# Side-chain replacements in a minibinder for a tRNA methyltransferase

The target is tRNA (cytidine(56)-2'-O)-methyltransferase from a Candidatus Bathyarchaeota archaeon.

Target sequence: MTITVLRLGHRPQRDKRLSTHLILCARALGAEKVIYTGMRDPRLEESIVSVVNEWGGSFDIEYTASHRGVIRNWDGKIVHLTMYGLQAHEASREVKEIDEPLLIVVGGAKVPWDVYEGADWNVSVTTQPHSEVSALAIFMHLLQGDMALQHEFPGGRLKITPNPKGKDVEIEGGRRGRGSAKTKSSEST

Starting binder sequence: NSTEEEDDEFMRALERFERQMAERYREYVRRHGGHLSEEERREWYQIYRRAFREFLREWRRRQ

Here is the predicted structure of the unmutated complex.
Amino acid sequence: MTITVLRLGHRPQRDKRLSTHLILCARALGAEKVIYTGMRDPRLEESIVSVVNEWGGSFDIEYTASHRGVIRNWDGKIVHLTMYGLQAHEASREVKEIDEPLLIVVGGAKVPWDVYEGADWNVSVTTQPHSEVSALAIFMHLLQGDMALQHEFPGGRLKITPNPKGKDVEIEGGRRGRGSAKTKSSEST
Amino acid sequence: NSTEEEDDEFMRALERFERQMAERYREYVRRHGGHLSEEERREWYQIYRRAFREFLREWRRRQ
Repeated sequence: MTITVLRLGHRPQRDKRLSTHLILCARALGAEKVIYTGMRDPRLEESIVSVVNEWGGSFDIEYTASHRGVIRNWDGKIVHLTMYGLQAHEASREVKEIDEPLLIVVGGAKVPWDVYEGADWNVSVTTQPHSEVSALAIFMHLLQGDMALQHEFPGGRLKITPNPKGKDVEIEGGRRGRGSAKTKSSEST
Repeated sequence: NSTEEEDDEFMRALERFERQMAERYREYVRRHGGHLSEEERREWYQIYRRAFREFLREWRRRQ
């Protein structure tokens, strides 16, 4: 199962840290790509490309003006993480059995209603308010189990080797990491 | 394409749906002796899923 995350409604001046944390979480837990909507943010894209070059792996970030094309044209299954939906621990039992590409849609409190309609599952992580970052992390862990925490990121300039007393940091690869990240933008209705 | 007003109305309708489903869940639990087995939790999941699909279908019809 491949995982792509669709981040809705990014606002560069308001959501810089939140969107960065969400995208880094998606990458660390094994998503191959983030697509975001809202306002295009070249600095966000550059920041993510820099992380991939430094820490390795393959990961793409793409801007699109409208979520509708992404959802309508998705050749696989769609999960929408929302406060109002199916219980995540039950829904994950169905979703983890899928042998198709998965799109995980994440947005703020005011999400266009067509997102709810377009999703194969509308899923809530707990009954209490919290962050979309924590919702994504928990749901990706429910899908993958311990493997969510064990993804490898080859070709990075930096590598951490965990130990009981801390972390060892190694410098691998030359001056530039060989991680792969691409940026894209599309203007669509 | 939805408008901001339509999305606000949708959220209010969804919140109302959720309140109704919370009451139905409490009654479901009461009917089953105050605790649900794993099978009963999965049955409730399917009840909720069908109700959510119907909610969305009714919303779309009105648009």

All structures and binding outcomes here were predicted by computation, and none was measured.

## 1. F10E+E15V+R42N

This variant ranked far worse than the starting design, the first baseline, and yielded no reliable pose. Binder Phe10 had packed against target Trp113 and Tyr116, Glu15 against target Tyr84, and Arg42 against target Arg93. Putting a charge against the aromatic pair was plausibly costly, though any of the replacements could have contributed.

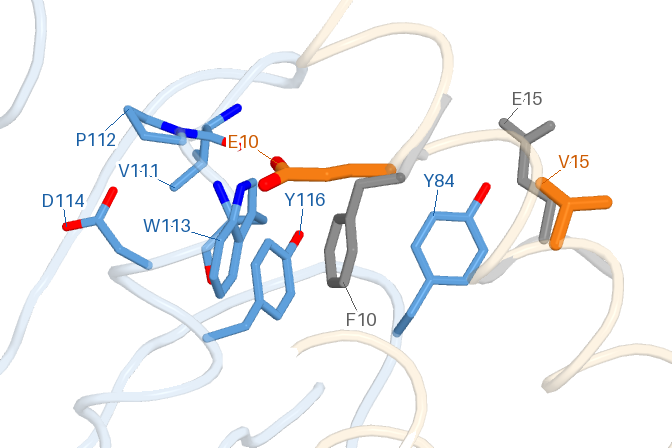
F10E and E15V are overlaid on the earlier pose near target Tyr84, Trp113 and Tyr116, with old side chains gray, new ones orange and target residues blue. In every panel, a dashed line is a polar contact in that particular model; the text goes by what most predictions agree on, which may be fewer bonds.

## 2. D7N+D8R+Y48F

The combination ranked worse. Binder Asn7 and Phe48 kept their predecessors' contacts, but Arg8 lost the salt bridge that Asp8 had made with target Lys110. Reversing the charge beside a lysine may explain the decline, although the binder's N-terminus also let go of target Arg68.

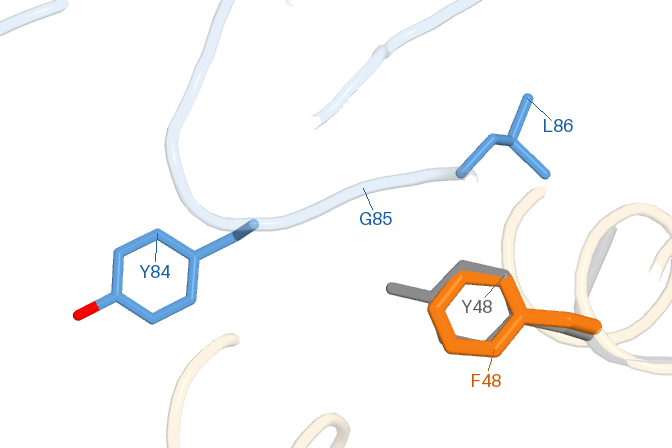
Y48F is shown beside target Tyr84, Gly85 and Leu86.

## 3. Y45A+R60L

A far worse ranking followed. Tyr45, on the binder's second helix, had spanned target Leu86, Glu90, Ala91 and Glu94, hydrogen-bonding to the last. Alanine reached only Leu86. Binder Leu60 touched target Trp113 and Glu117 but gave up arginine's salt bridge to Glu117. Losing the broad tyrosine contact probably mattered.

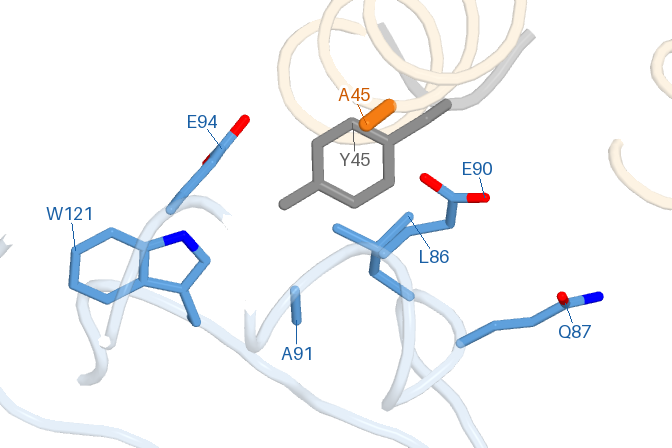
Y45A is shown among target Leu86, Glu90, Ala91 and Glu94.

## 4. L14N+R41Y

This pair ranked far worse, with no dependable placement on the target. Binder Leu14 had nestled against target Tyr84 and Tyr116, whereas Arg41 only grazed target Glu90. Polar asparagine, a poor substitute for leucine against aromatic rings, is the likelier cause.

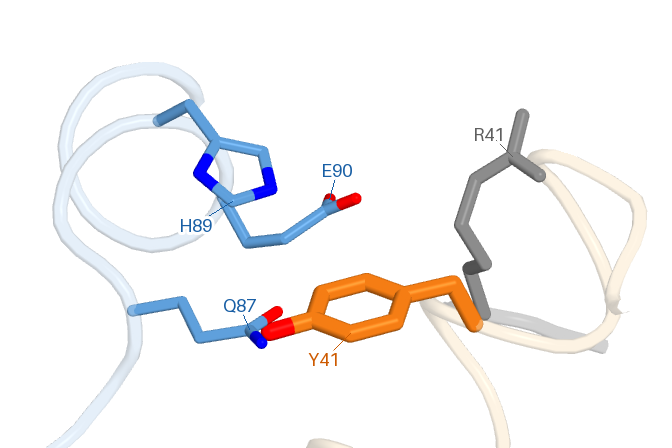
R41Y is overlaid on the earlier pose near target Gln87, His89 and Glu90.

## 5. R42W+R49K

The variant ranked better and became the baseline, so both replacements were carried forward. Binder Arg42 had sat near the like charge of target Arg93. Tryptophan removed that pairing and lay across target Glu90, Arg93 and Glu94, whose side-chain carbons can support a flat ring. Binder Lys49 retained arginine's packing on target Leu86 and salt bridge to Glu94, while losing contact with target Trp121. The contacts suggest that tryptophan supplied the gain.

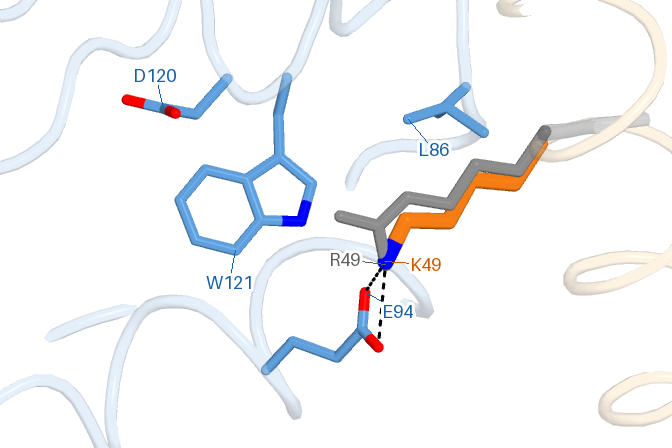
R49K is shown with target Leu86, Glu94 and Trp121.

## 6. K49L+L56Y

These replacements ranked far worse and left the pose uncertain. Leucine could not reproduce binder Lys49's salt bridge to target Glu94. Tyrosine may also have been too bulky where binder Leu56 had met target Tyr116.

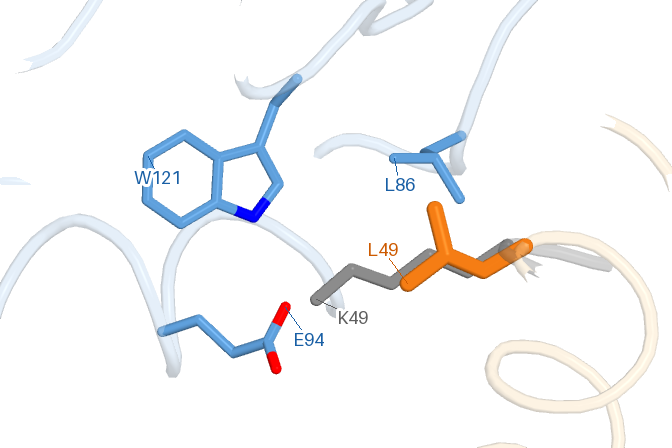
K49L is overlaid on the earlier pose near target Leu86, Glu94 and Trp121.

## 7. E6R+F10I

The result ranked far worse. Binder position 6 only brushed target Trp113 with either side chain. Ile10 still touched Trp113 but lost target Tyr116, and binder Asp7 lost its packing on target Pro112 and its hydrogen bond to the Trp113 backbone. Hydrophobicity alone seemed insufficient at position 10, where a ring reached further.

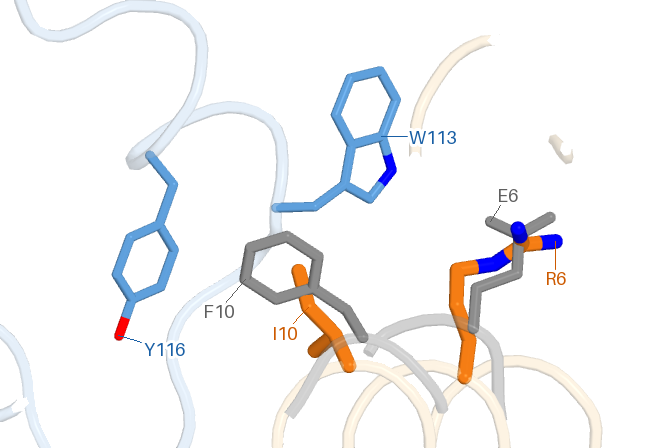
F10I and E6R are shown beside target Trp113 and Tyr116.

## 8. S2L+D8Q+Y45V

Together these ranked far worse. Binder Leu2 added contact with target Pro112, but neutral Gln8 gave up the salt bridge to target Lys110. Binder Val45 kept target Leu86 and Glu90 while losing Ala91 and Glu94, including the hydrogen bond. Like alanine, valine appeared too short to stand in for tyrosine.

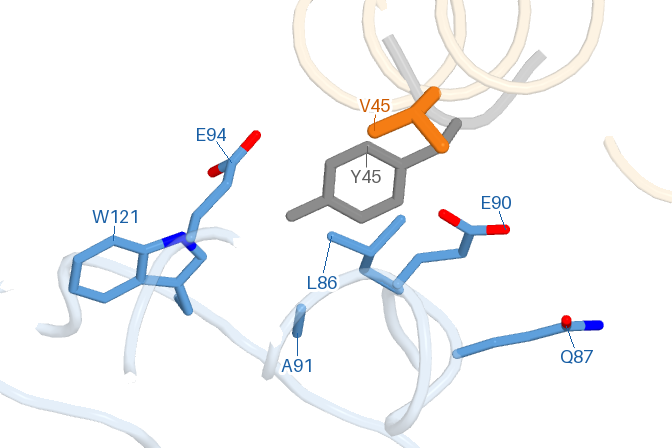
Y45V is shown among target Leu86, Glu90, Ala91 and Glu94.

## 9. E4Y+K49Q

The variant ranked worse than the baseline. Binder Glu4 had paired with target Lys110, whereas tyrosine found no stable partner. Binder Gln49 still packed on target Leu86 but lacked the charge for a salt bridge to Glu94. Either lost charge pair could account for the drop.

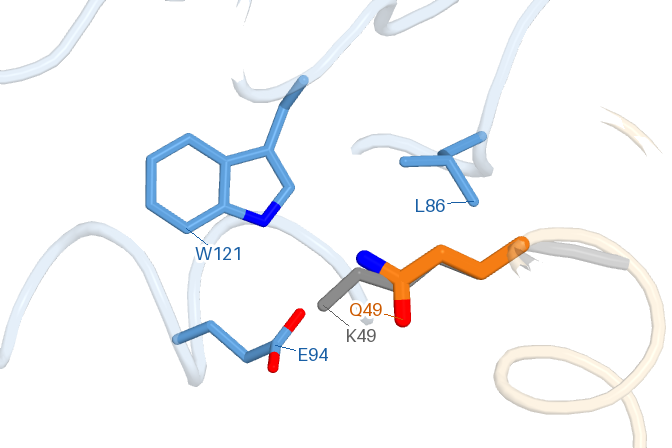
K49Q is shown with target Leu86, Glu94 and Trp121.

## 10. F10I+Y48E+L56A

This set ranked far worse. Binder Ile10 and Ala56 both touched target Trp113 but missed Tyr116, which their larger predecessors had reached. In the baseline, binder Tyr48 packed on target Gly85 and Leu86 and hydrogen-bonded to the Gly85 backbone, while glutamate kept only Leu86. New contacts elsewhere apparently could not offset the thinner packing.

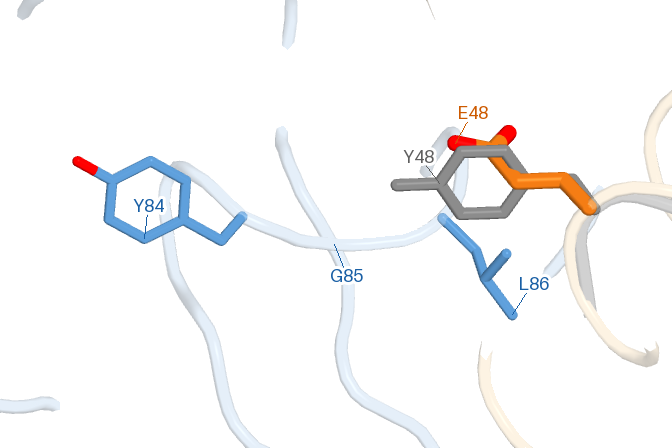
Y48E is shown beside target Tyr84, Gly85 and Leu86.

## 11. D8E+E15Q+E18L

The ranking was essentially unchanged, and the baseline stayed. Binder Glu8 lost the salt bridge to target Lys110, Gln15 drew back from target Tyr84, and Leu18 packed on Tyr84 as glutamate had. Binder Phe52 gained contact with target Tyr84 and Leu86, perhaps compensating. The salt bridge at position 8 therefore looked dispensable in this setting.

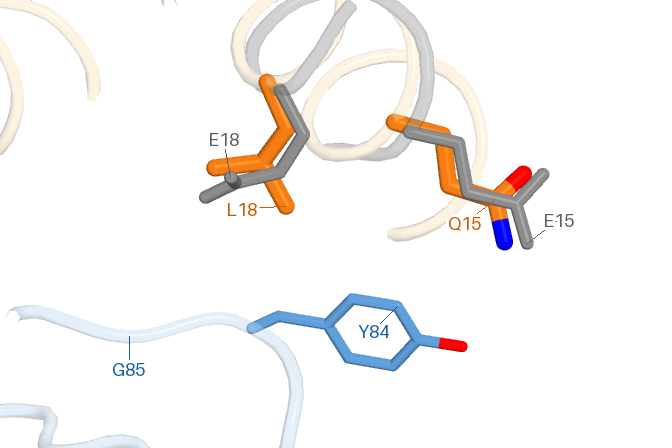
E18L and E15Q are shown near target Tyr84 and Gly85.

## 12. D7E+L14M+Y45K

The variant ranked far worse, and no trustworthy pose emerged. Binder Asp7 had bonded to the target Trp113 backbone, and Leu14 had fitted against target Tyr84 and Tyr116. Their replacements preserved the chemistry but altered the reach. Lysine at binder position 45 offered a charge suited to target Glu90 and Glu94, yet lacked tyrosine's broad face. The individual effects could not be separated.

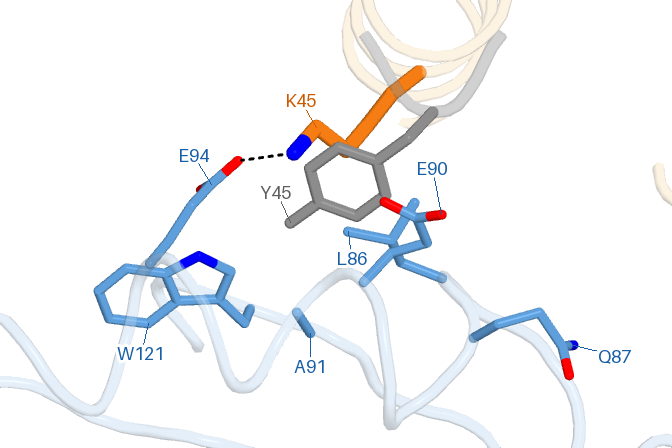
Y45K is shown among target Leu86, Glu90, Ala91 and Glu94.

## 13. F10Y+E18L

This pairing ranked worse, although binder Tyr10 still packed on target Trp113 and Tyr116, and Leu18 on target Tyr84. Nearby, binder Met11 lost target Tyr116 and Glu15 lost Tyr84. Since E18L had appeared in the previous neutral variant, the added hydroxyl at position 10 is the stronger suspect.

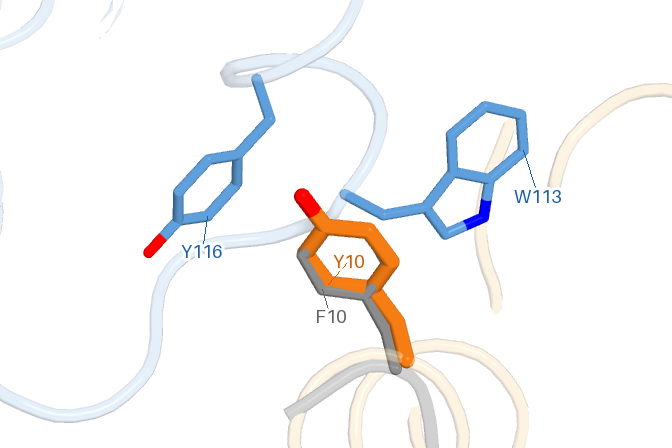
F10Y is shown against target Trp113 and Tyr116.

## 14. E15Q+F52L

These changes ranked worse. Binder Gln15 gained a hydrogen bond to target Tyr84, but Leu52 scarcely reached target Asn122, where phenylalanine had packed. Binder Met11 also lost target Tyr116. The smaller side chain at position 52 may have left the interface underfilled.

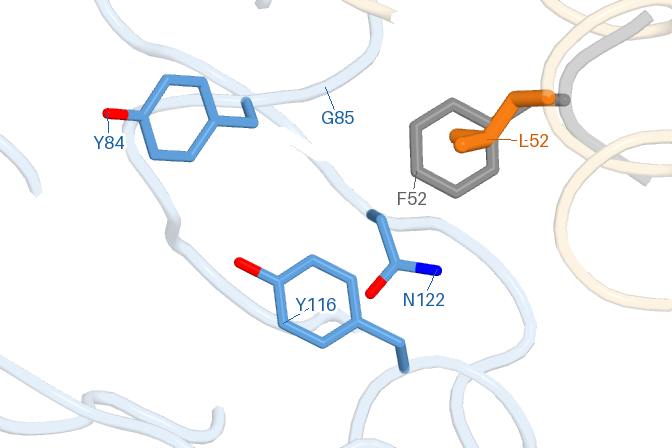
F52L is shown among target Tyr84, Gly85, Tyr116 and Asn122.

## 15. E15V+W42R+R60E

A worse ranking resulted. Binder Val15 maintained packing on target Tyr84. Restoring binder Arg42 sacrificed contact with target Glu90 and Glu94 and again put a positive charge by Arg93. Binder Glu60 traded the salt bridge to target Glu117 for another like-charge pairing and lost target Trp113. Repulsion at either site was a plausible cause.

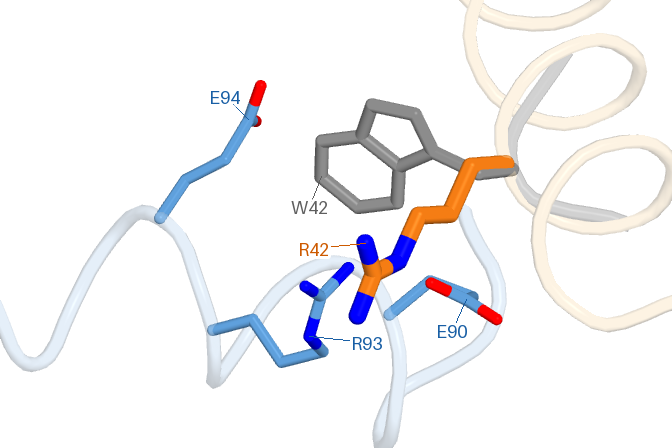
W42R is shown beside target Glu90, Arg93 and Glu94.

## 16. E18L+R60M

The variant ranked about level with the baseline and was not kept. Binder Leu18 again packed on target Tyr84. Binder Met60 lost the salt bridge to target Glu117 but preserved packing on Trp113 and Glu117, suggesting that a long neutral side chain could serve here.

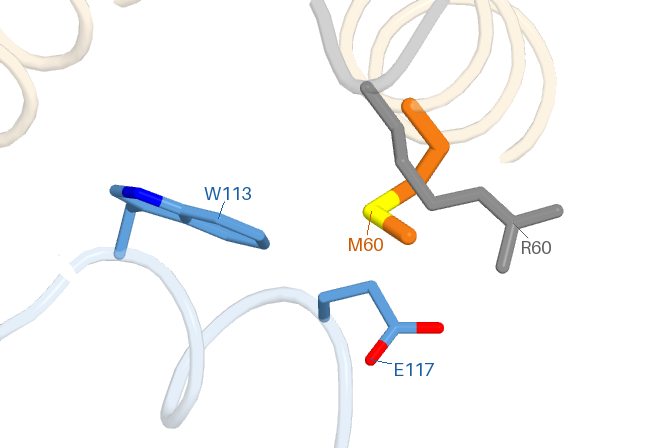
R60M is shown with target Trp113 and Glu117.

## 17. Y48F+F52Y+W59F

This variant ranked better and replaced the baseline. Binder Phe52 had packed only on target Asn122. Tyrosine also covered target Tyr84, Gly85 and Leu86, and hydrogen-bonded to the Tyr84 backbone. Binder Phe48 surrendered its hydrogen bond to target Gly85 but extended its packing to Gln87, while Phe59 kept tryptophan's contact with target Trp113. Elsewhere, binder Glu15 and Tyr45 gained hydrogen bonds to target Tyr84 and Trp121, respectively. Tyr52 offers the clearest explanation, though it was never tested alone.

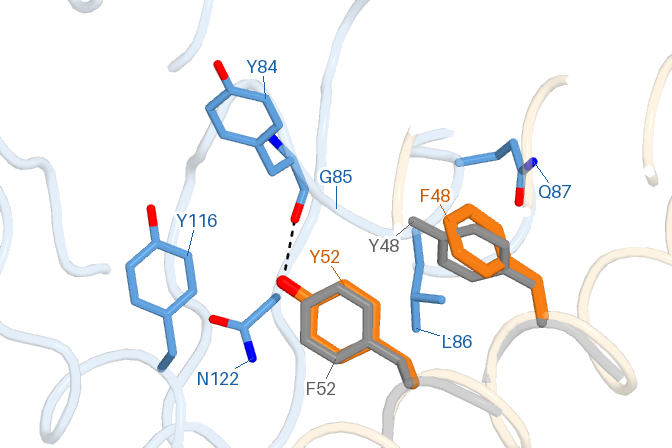
F52Y and Y48F are shown with target Tyr84, Gly85, Leu86, Gln87 and Asn122.

## The resulting design

The best design carried R42W+Y48F+R49K+F52Y+W59F. It ranked better than the start, and its interface was predicted with confidence.

Final binder sequence: NSTEEEDDEFMRALERFERQMAERYREYVRRHGGHLSEEERWEWYQIFKRAYREFLREFRRRQ

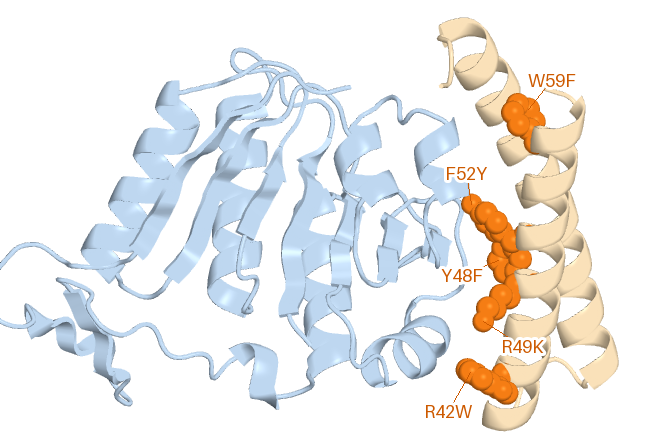
The final complex is shown with the target pale blue, the binder pale orange and the changed side chains as orange spheres.

## What the predictions favor

The predictions favored broad hydrophobic packing on the target's aromatic patch of Tyr84, Trp113 and Tyr116. Binder Phe10, Met11, Leu14 and Leu56 covered it, with Phe59 on Trp113 and Asp7 bonded to that residue's backbone. Every variant altering position 10, 14 or 56 ranked lower, always alongside other replacements.

Along the binder's second helix, they favored aromatic rings: Trp42 across target Glu90, Arg93 and Glu94, Tyr45 between target Leu86 and Glu94, and Phe48 and Tyr52 against the target loop from Tyr84 to Gln87. The tyrosines also supplied hydrogen bonds. A positive charge at binder position 49 suited target Glu94, while positions 15 and 18 appeared more forgiving, and position 60 accepted long arginine or methionine.

The modelled results argued against shrinking the main packing residues, replacing Phe10 or Leu14 with polar side chains, and placing like charges beside target Arg93, Lys110 or Glu117.